Substitutions in a minibinder against a DUF2007 domain protein

The target is a DUF2007 domain-containing protein from Bacteroidota.

Target sequence: MTQAWFLLFRTSDFTKASIIKGMLEENRIRVVLLNKRDSSYLNFGDVELYVPAHLKDIARHLMDNTLMN

Starting binder: PLSPEELLRQKFLSQLEGAMKEMVRNYKRGKISEAILRAAFRNVFRFIKEFLPGFSEEEMEELFRRAFPDDDDLELARSLYRRYKEEVRRNQ

All structures and outcomes here are computed predictions, and none comes from an experiment.

Problem: Glu22, in the binder's first helix, only grazes target Leu67, Met68 and Asn69. What does E22T do?

Solution: The mutant is expected to be a stronger binder and becomes the working design, the basis for further substitutions. Thr22 packs against target Leu67, and binder Ile36 gains contact with target Leu62. A short, uncharged side chain probably suits this hydrophobic neighborhood better than glutamate.

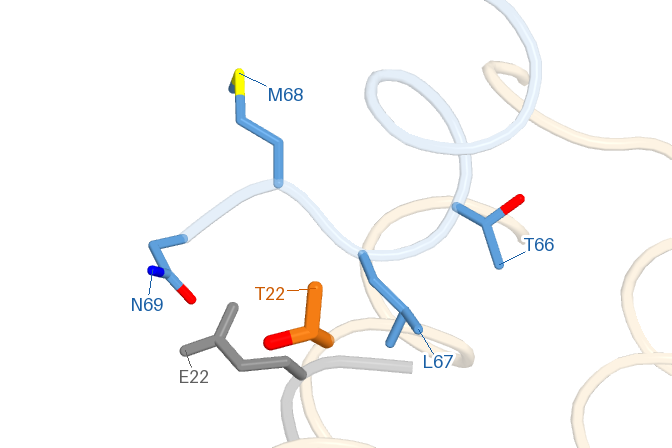
E22T near target Thr66 to Asn69, with the old side chain gray, the new one orange and target residues blue. These views use one predicted model apiece and draw its polar contacts as dashes; the description keeps to bonds found in a majority of the models.

Problem: Binder Lys31 lies in a loop and brushes target Asn65 and Met68. How does K31I fare?

Solution: It is expected to reduce affinity sharply, so Lys31 stays. No reliable bound structure emerges, which the lysine's faint contacts do not explain.

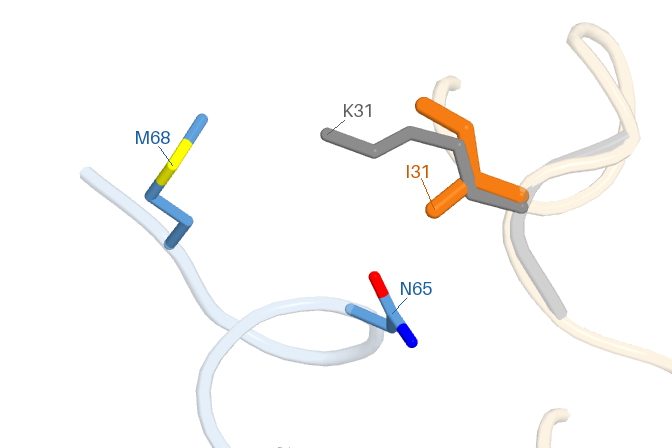
K31I overlaid on the working design's pose, beside target Asn65 and Met68.

Problem: Binder Asn26, in the first helix, hydrogen-bonds to the backbone of target Asn65 and Thr66. What follows from N26Q?

Solution: A much weaker binder is expected, and the mutant is dropped. Gln26 keeps only the bond to Asn65, and binder Ile32 loses contact with target Thr66. The extra methylene probably puts the amide out of register with the target backbone.

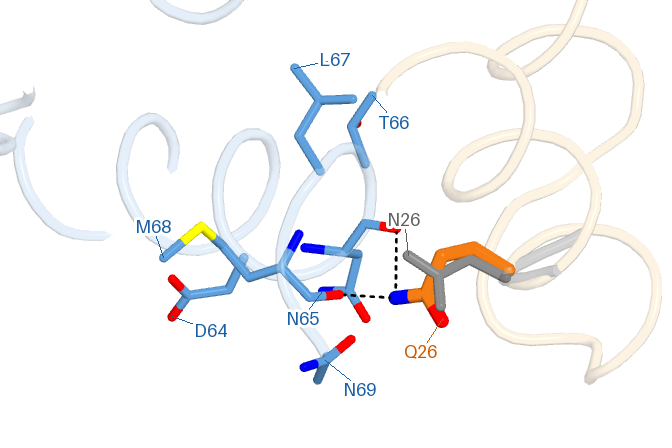
N26Q alongside target Asp64 to Asn69.

Problem: Asn43, in the binder's second helix, rests against target Ile19, Gly22 and Met23 and hydrogen-bonds to target Glu26. What is the effect of N43I?

Solution: This substitution is expected to reduce affinity and is not kept. Ile43 touches all four residues but cannot make the hydrogen bond, and binder Arg42 stops packing against Glu26. A branched side chain may be too bulky so close to the target helix.

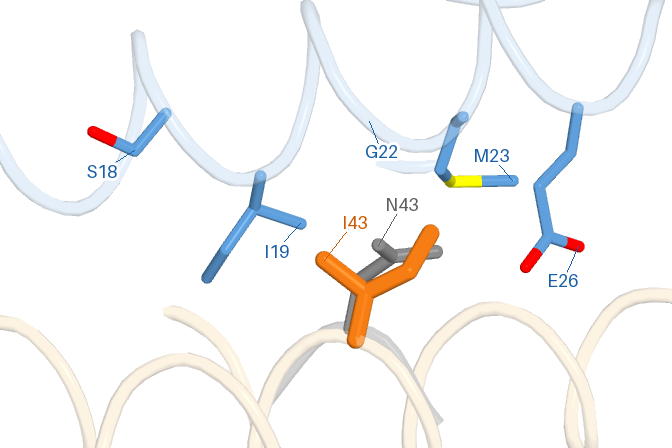
N43I facing target Ser18, Ile19, Gly22, Met23 and Glu26.

Problem: What about N43D, at the same binder asparagine that bonds to target Glu26?

Solution: The mutant is expected to be a far weaker binder and is set aside. The model cannot place it with confidence. Aspartate resembles asparagine in size, but its negative charge probably repels Glu26.

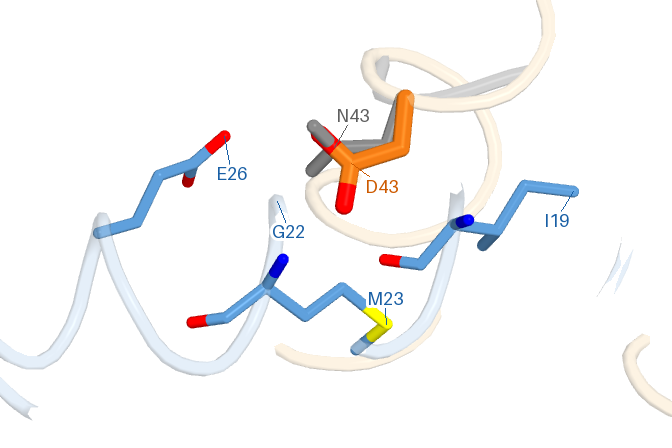
N43D overlaid on the working design's pose, near target Ile19, Gly22, Met23 and Glu26.

Problem: In the binder's first helix, Ala19 barely reaches target Ile19 and Leu67, while Thr22 sits against Leu67. What does A19I/T22G do?

Solution: The pair is expected to reduce affinity greatly and is discarded. The new isoleucine meets target Thr15, Lys16 and Ile19, but Gly22 has no lasting contact, and binder Asn26 loses its bonds to the backbone of target Asn65 and Thr66. Glycine may loosen the helix, though this mutant alone cannot separate the two substitutions.

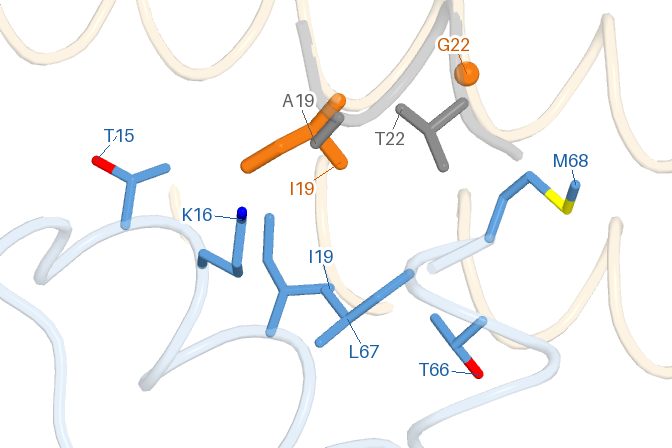
A19I/T22G with target Thr15, Lys16, Ile19 and Thr66 to Met68.

Problem: Binder Arg42, in the second helix, forms a salt bridge with target Glu26. How does R42E compare?

Solution: Affinity is expected to fall steeply, so the arginine remains. There is no trustworthy pose, plausibly because reversing the charge turns attraction to Glu26 into repulsion.

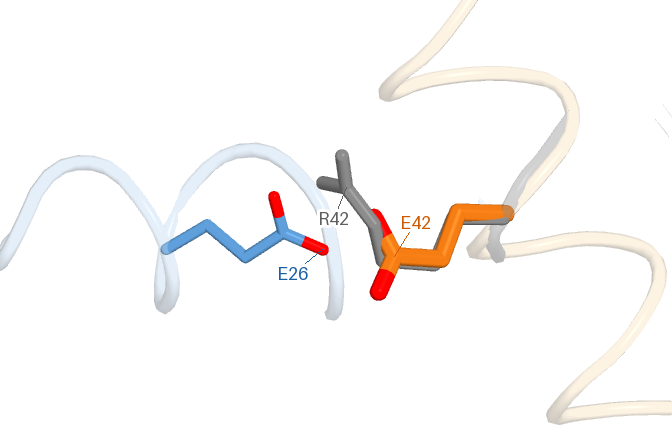
R42E overlaid on the working design's pose, opposite target Glu26.

Problem: Binder Val44, also in the second helix, packs against target Ile19. What happens with V44G?

Solution: This mutant is expected to be a much weaker binder and is rejected. Its placement on the target is uncertain. Glycine removes a hydrophobic contact and may also destabilize the helix.

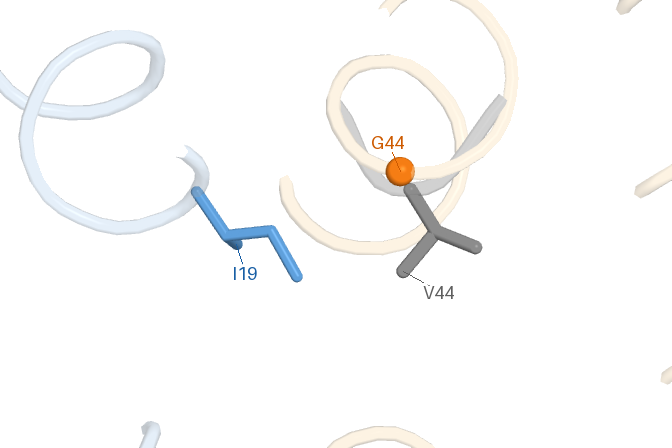
V44G overlaid on the working design's pose, next to target Ile19.

Problem: In the second helix, binder Ala39 skims target Met23 and Glu26, while binder Asn43 contacts target Ile19, Gly22, Met23 and Glu26. What comes of A39G/N43A?

Solution: The pair is expected to enhance affinity, and both substitutions join the working design. Gly39 hardly touches Glu26, while Ala43 packs against Gly22 and Met23 without the old hydrogen bond. New hydrogen bonds link binder Gln15 to target Asp13 and binder Arg46 to the backbone of target Gly22, although binder Met23 and Ala40 each lose a contact. Smaller side chains may let the helices settle together, but neither substitution can be credited alone.

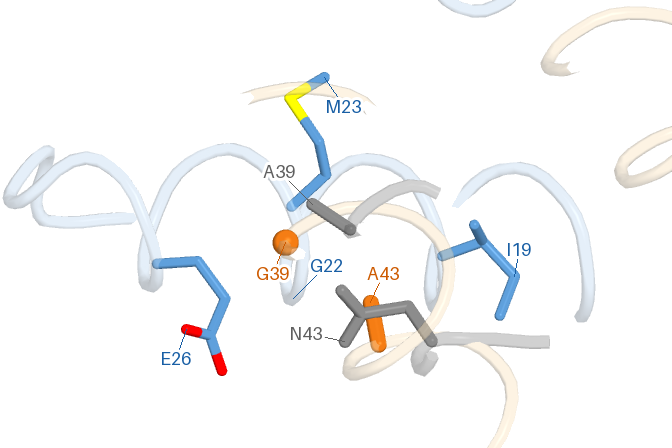
A39G/N43A facing target Ile19, Gly22, Met23 and Glu26.

Problem: Binder Phe47, in the second helix, covers target Phe14, Thr15, Ser18 and Ile19. What does F47S do?

Solution: A far weaker binder is expected, and Phe47 is retained. Ser47 only grazes Ile19, and binder Arg46 loses its bond to target Gly22. A small polar group probably leaves this largely hydrophobic patch uncovered.

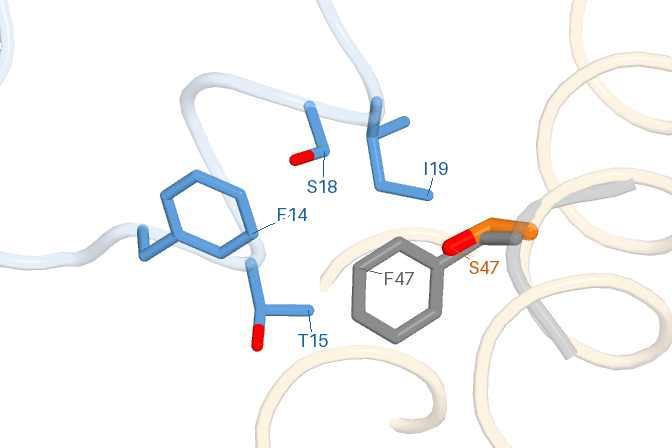
F47S with target Phe14, Thr15, Ser18 and Ile19.

Problem: Binder Val44 touches target Ile19, and binder Phe51, farther along the same helix, touches target Phe14. How does V44I/F51A fare?

Solution: Together they are expected to reduce affinity severely, and neither is kept. Ile44 still reaches Ile19, but Ala51 makes no steady contact, and binder Phe47 loses both Phe14 and Ile19. Removing the ring is a plausible cause, though the larger Ile44 could also displace Phe47.

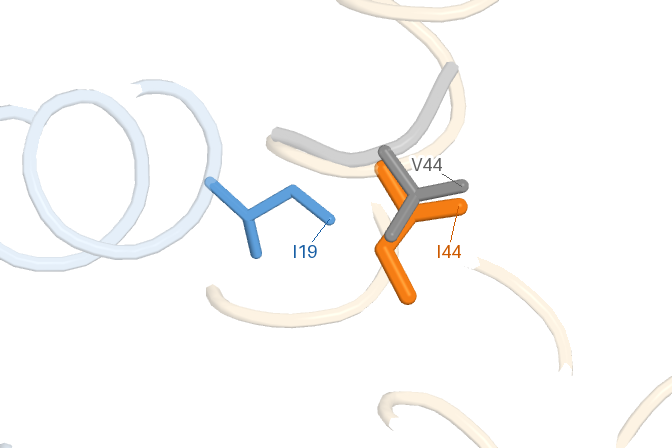
The V44I substitution beside target Ile19.

Problem: In the first helix, binder Gln15 packs against and hydrogen-bonds to target Asp13 and Thr15, and binder Met23 contacts target Leu67. What is the outcome of Q15M/M23Y?

Solution: The mutant is expected to be a much weaker binder and is abandoned. No dependable complex is predicted. Methionine cannot replace the amide's hydrogen bonds, and tyrosine may crowd Leu67, so either could be responsible.

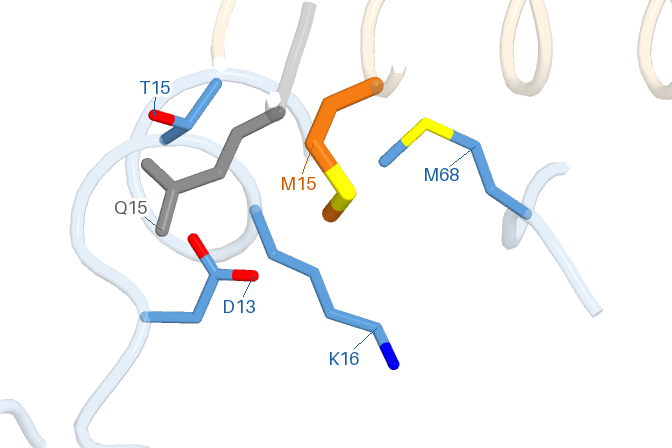
The Q15M substitution near target Asp13, Thr15, Lys16 and Met68.

Problem: Binder Arg25, in the first helix, hydrogen-bonds to the backbone of the target's last residue, Asn69. What does R25E change?

Solution: Affinity is expected to stay about the same, and the working design keeps Arg25. Glu25 has no persistent contact and binder Leu16 loses target Ile19, while binder Thr22 and Lys31 gain target Met68 and Asn65, respectively. A bond to a potentially mobile chain end may be worth little.

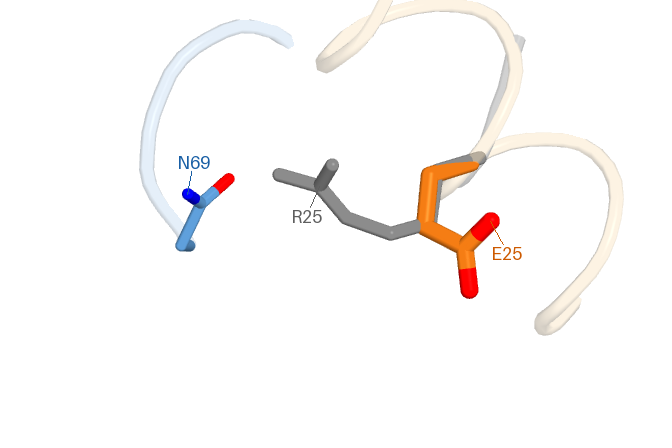
R25E near target Asn69.

Problem: Binder Phe47 spans target Phe14, Thr15, Ser18 and Ile19. What results from F47M?

Solution: It is expected to reduce affinity substantially and is not adopted. Met47 holds only Ser18 and Ile19, and binder Arg25, Val44 and Arg46 each lose an interaction. Taken with F47S, this suggests that the patch needs a broad ring, beyond simple hydrophobicity.

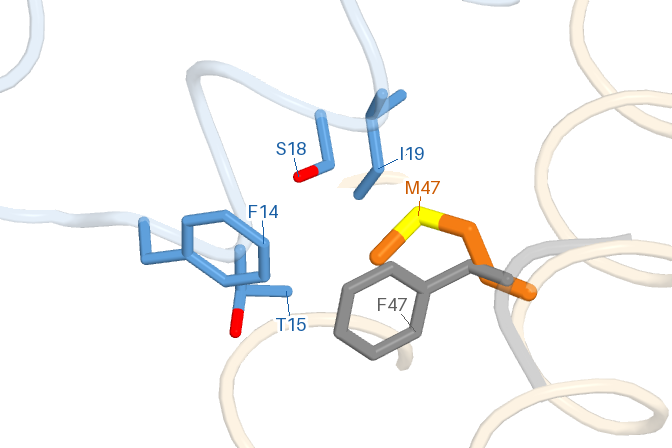
F47M with target Phe14, Thr15, Ser18 and Ile19.

Problem: Binder Ala19 now makes only faint contact with target Leu67. What does A19I do by itself?

Solution: The mutant is expected to be a stronger binder and becomes the working design. The isoleucine packs against target Thr15, Lys16 and Ile19, apparently filling space that alanine leaves empty. This points to T22G as the liability in the earlier pair, although A39G/N43A has been added since.

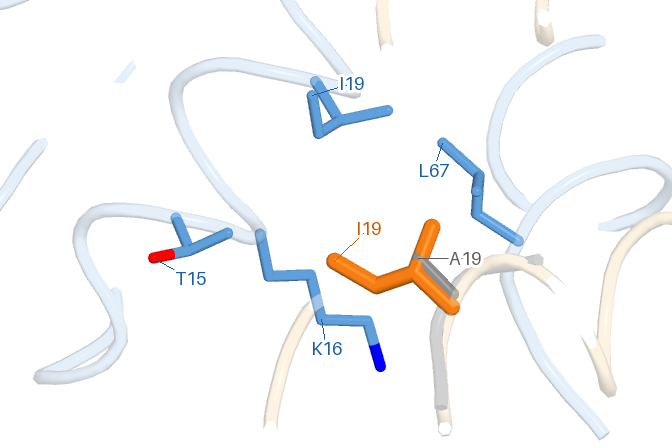
A19I among target Thr15, Lys16, Ile19 and Leu67.

Problem: Binder Glu17, in the first helix, has no steady contact with the target. What is the effect of E17V?

Solution: Little change in affinity is expected, and Glu17 stays. Valine makes no lasting contact either, consistent with a position outside the interface.

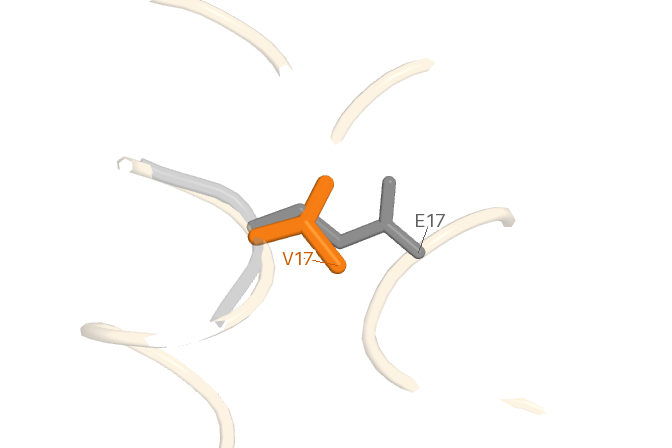
E17V, with no target residue close enough to be drawn.

The best design carries A19I/E22T/A39G/N43A. It has a confidently modelled interface and is expected to be a much stronger binder than the starting sequence.

Final binder: PLSPEELLRQKFLSQLEGIMKTMVRNYKRGKISEAILRGAFRAVFRFIKEFLPGFSEEEMEELFRRAFPDDDDLELARSLYRRYKEEVRRNQ

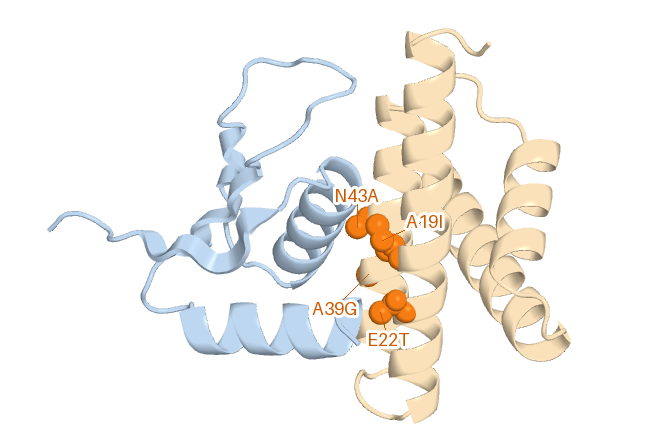
The final complex, with the target pale blue, the binder pale orange and side chains that differ from the start as orange spheres.

The predictions favor hydrophobic cover for the target helix around Phe14 and Ile19. The binder supplies it with an aromatic ring at 47, isoleucine at 19 and valine at 44, supported by Leu16 and Phe51. Opposite target Gly22 and Met23, the small binder residues Gly39 and Ala43 are favored as a pair. Near target Leu67, binder Thr22 is preferred to glutamate and packs alongside binder Met23.

The favored polar contacts are asparagine at binder position 26 for the target's C-terminal backbone and positive charge at 42 for target Glu26, which binder Arg46 also engages. Binder Gln15 bonds to target Asp13 and Thr15, though its role is not tested alone.

The predictions argue against acidic residues at binder positions 42 and 43, isoleucine at 31 or 43, a longer amide at 26, loss of the ring at 47, and glycine at 44 and probably at 22. Binder positions 17 and 25 appear tolerant of the substitutions tried.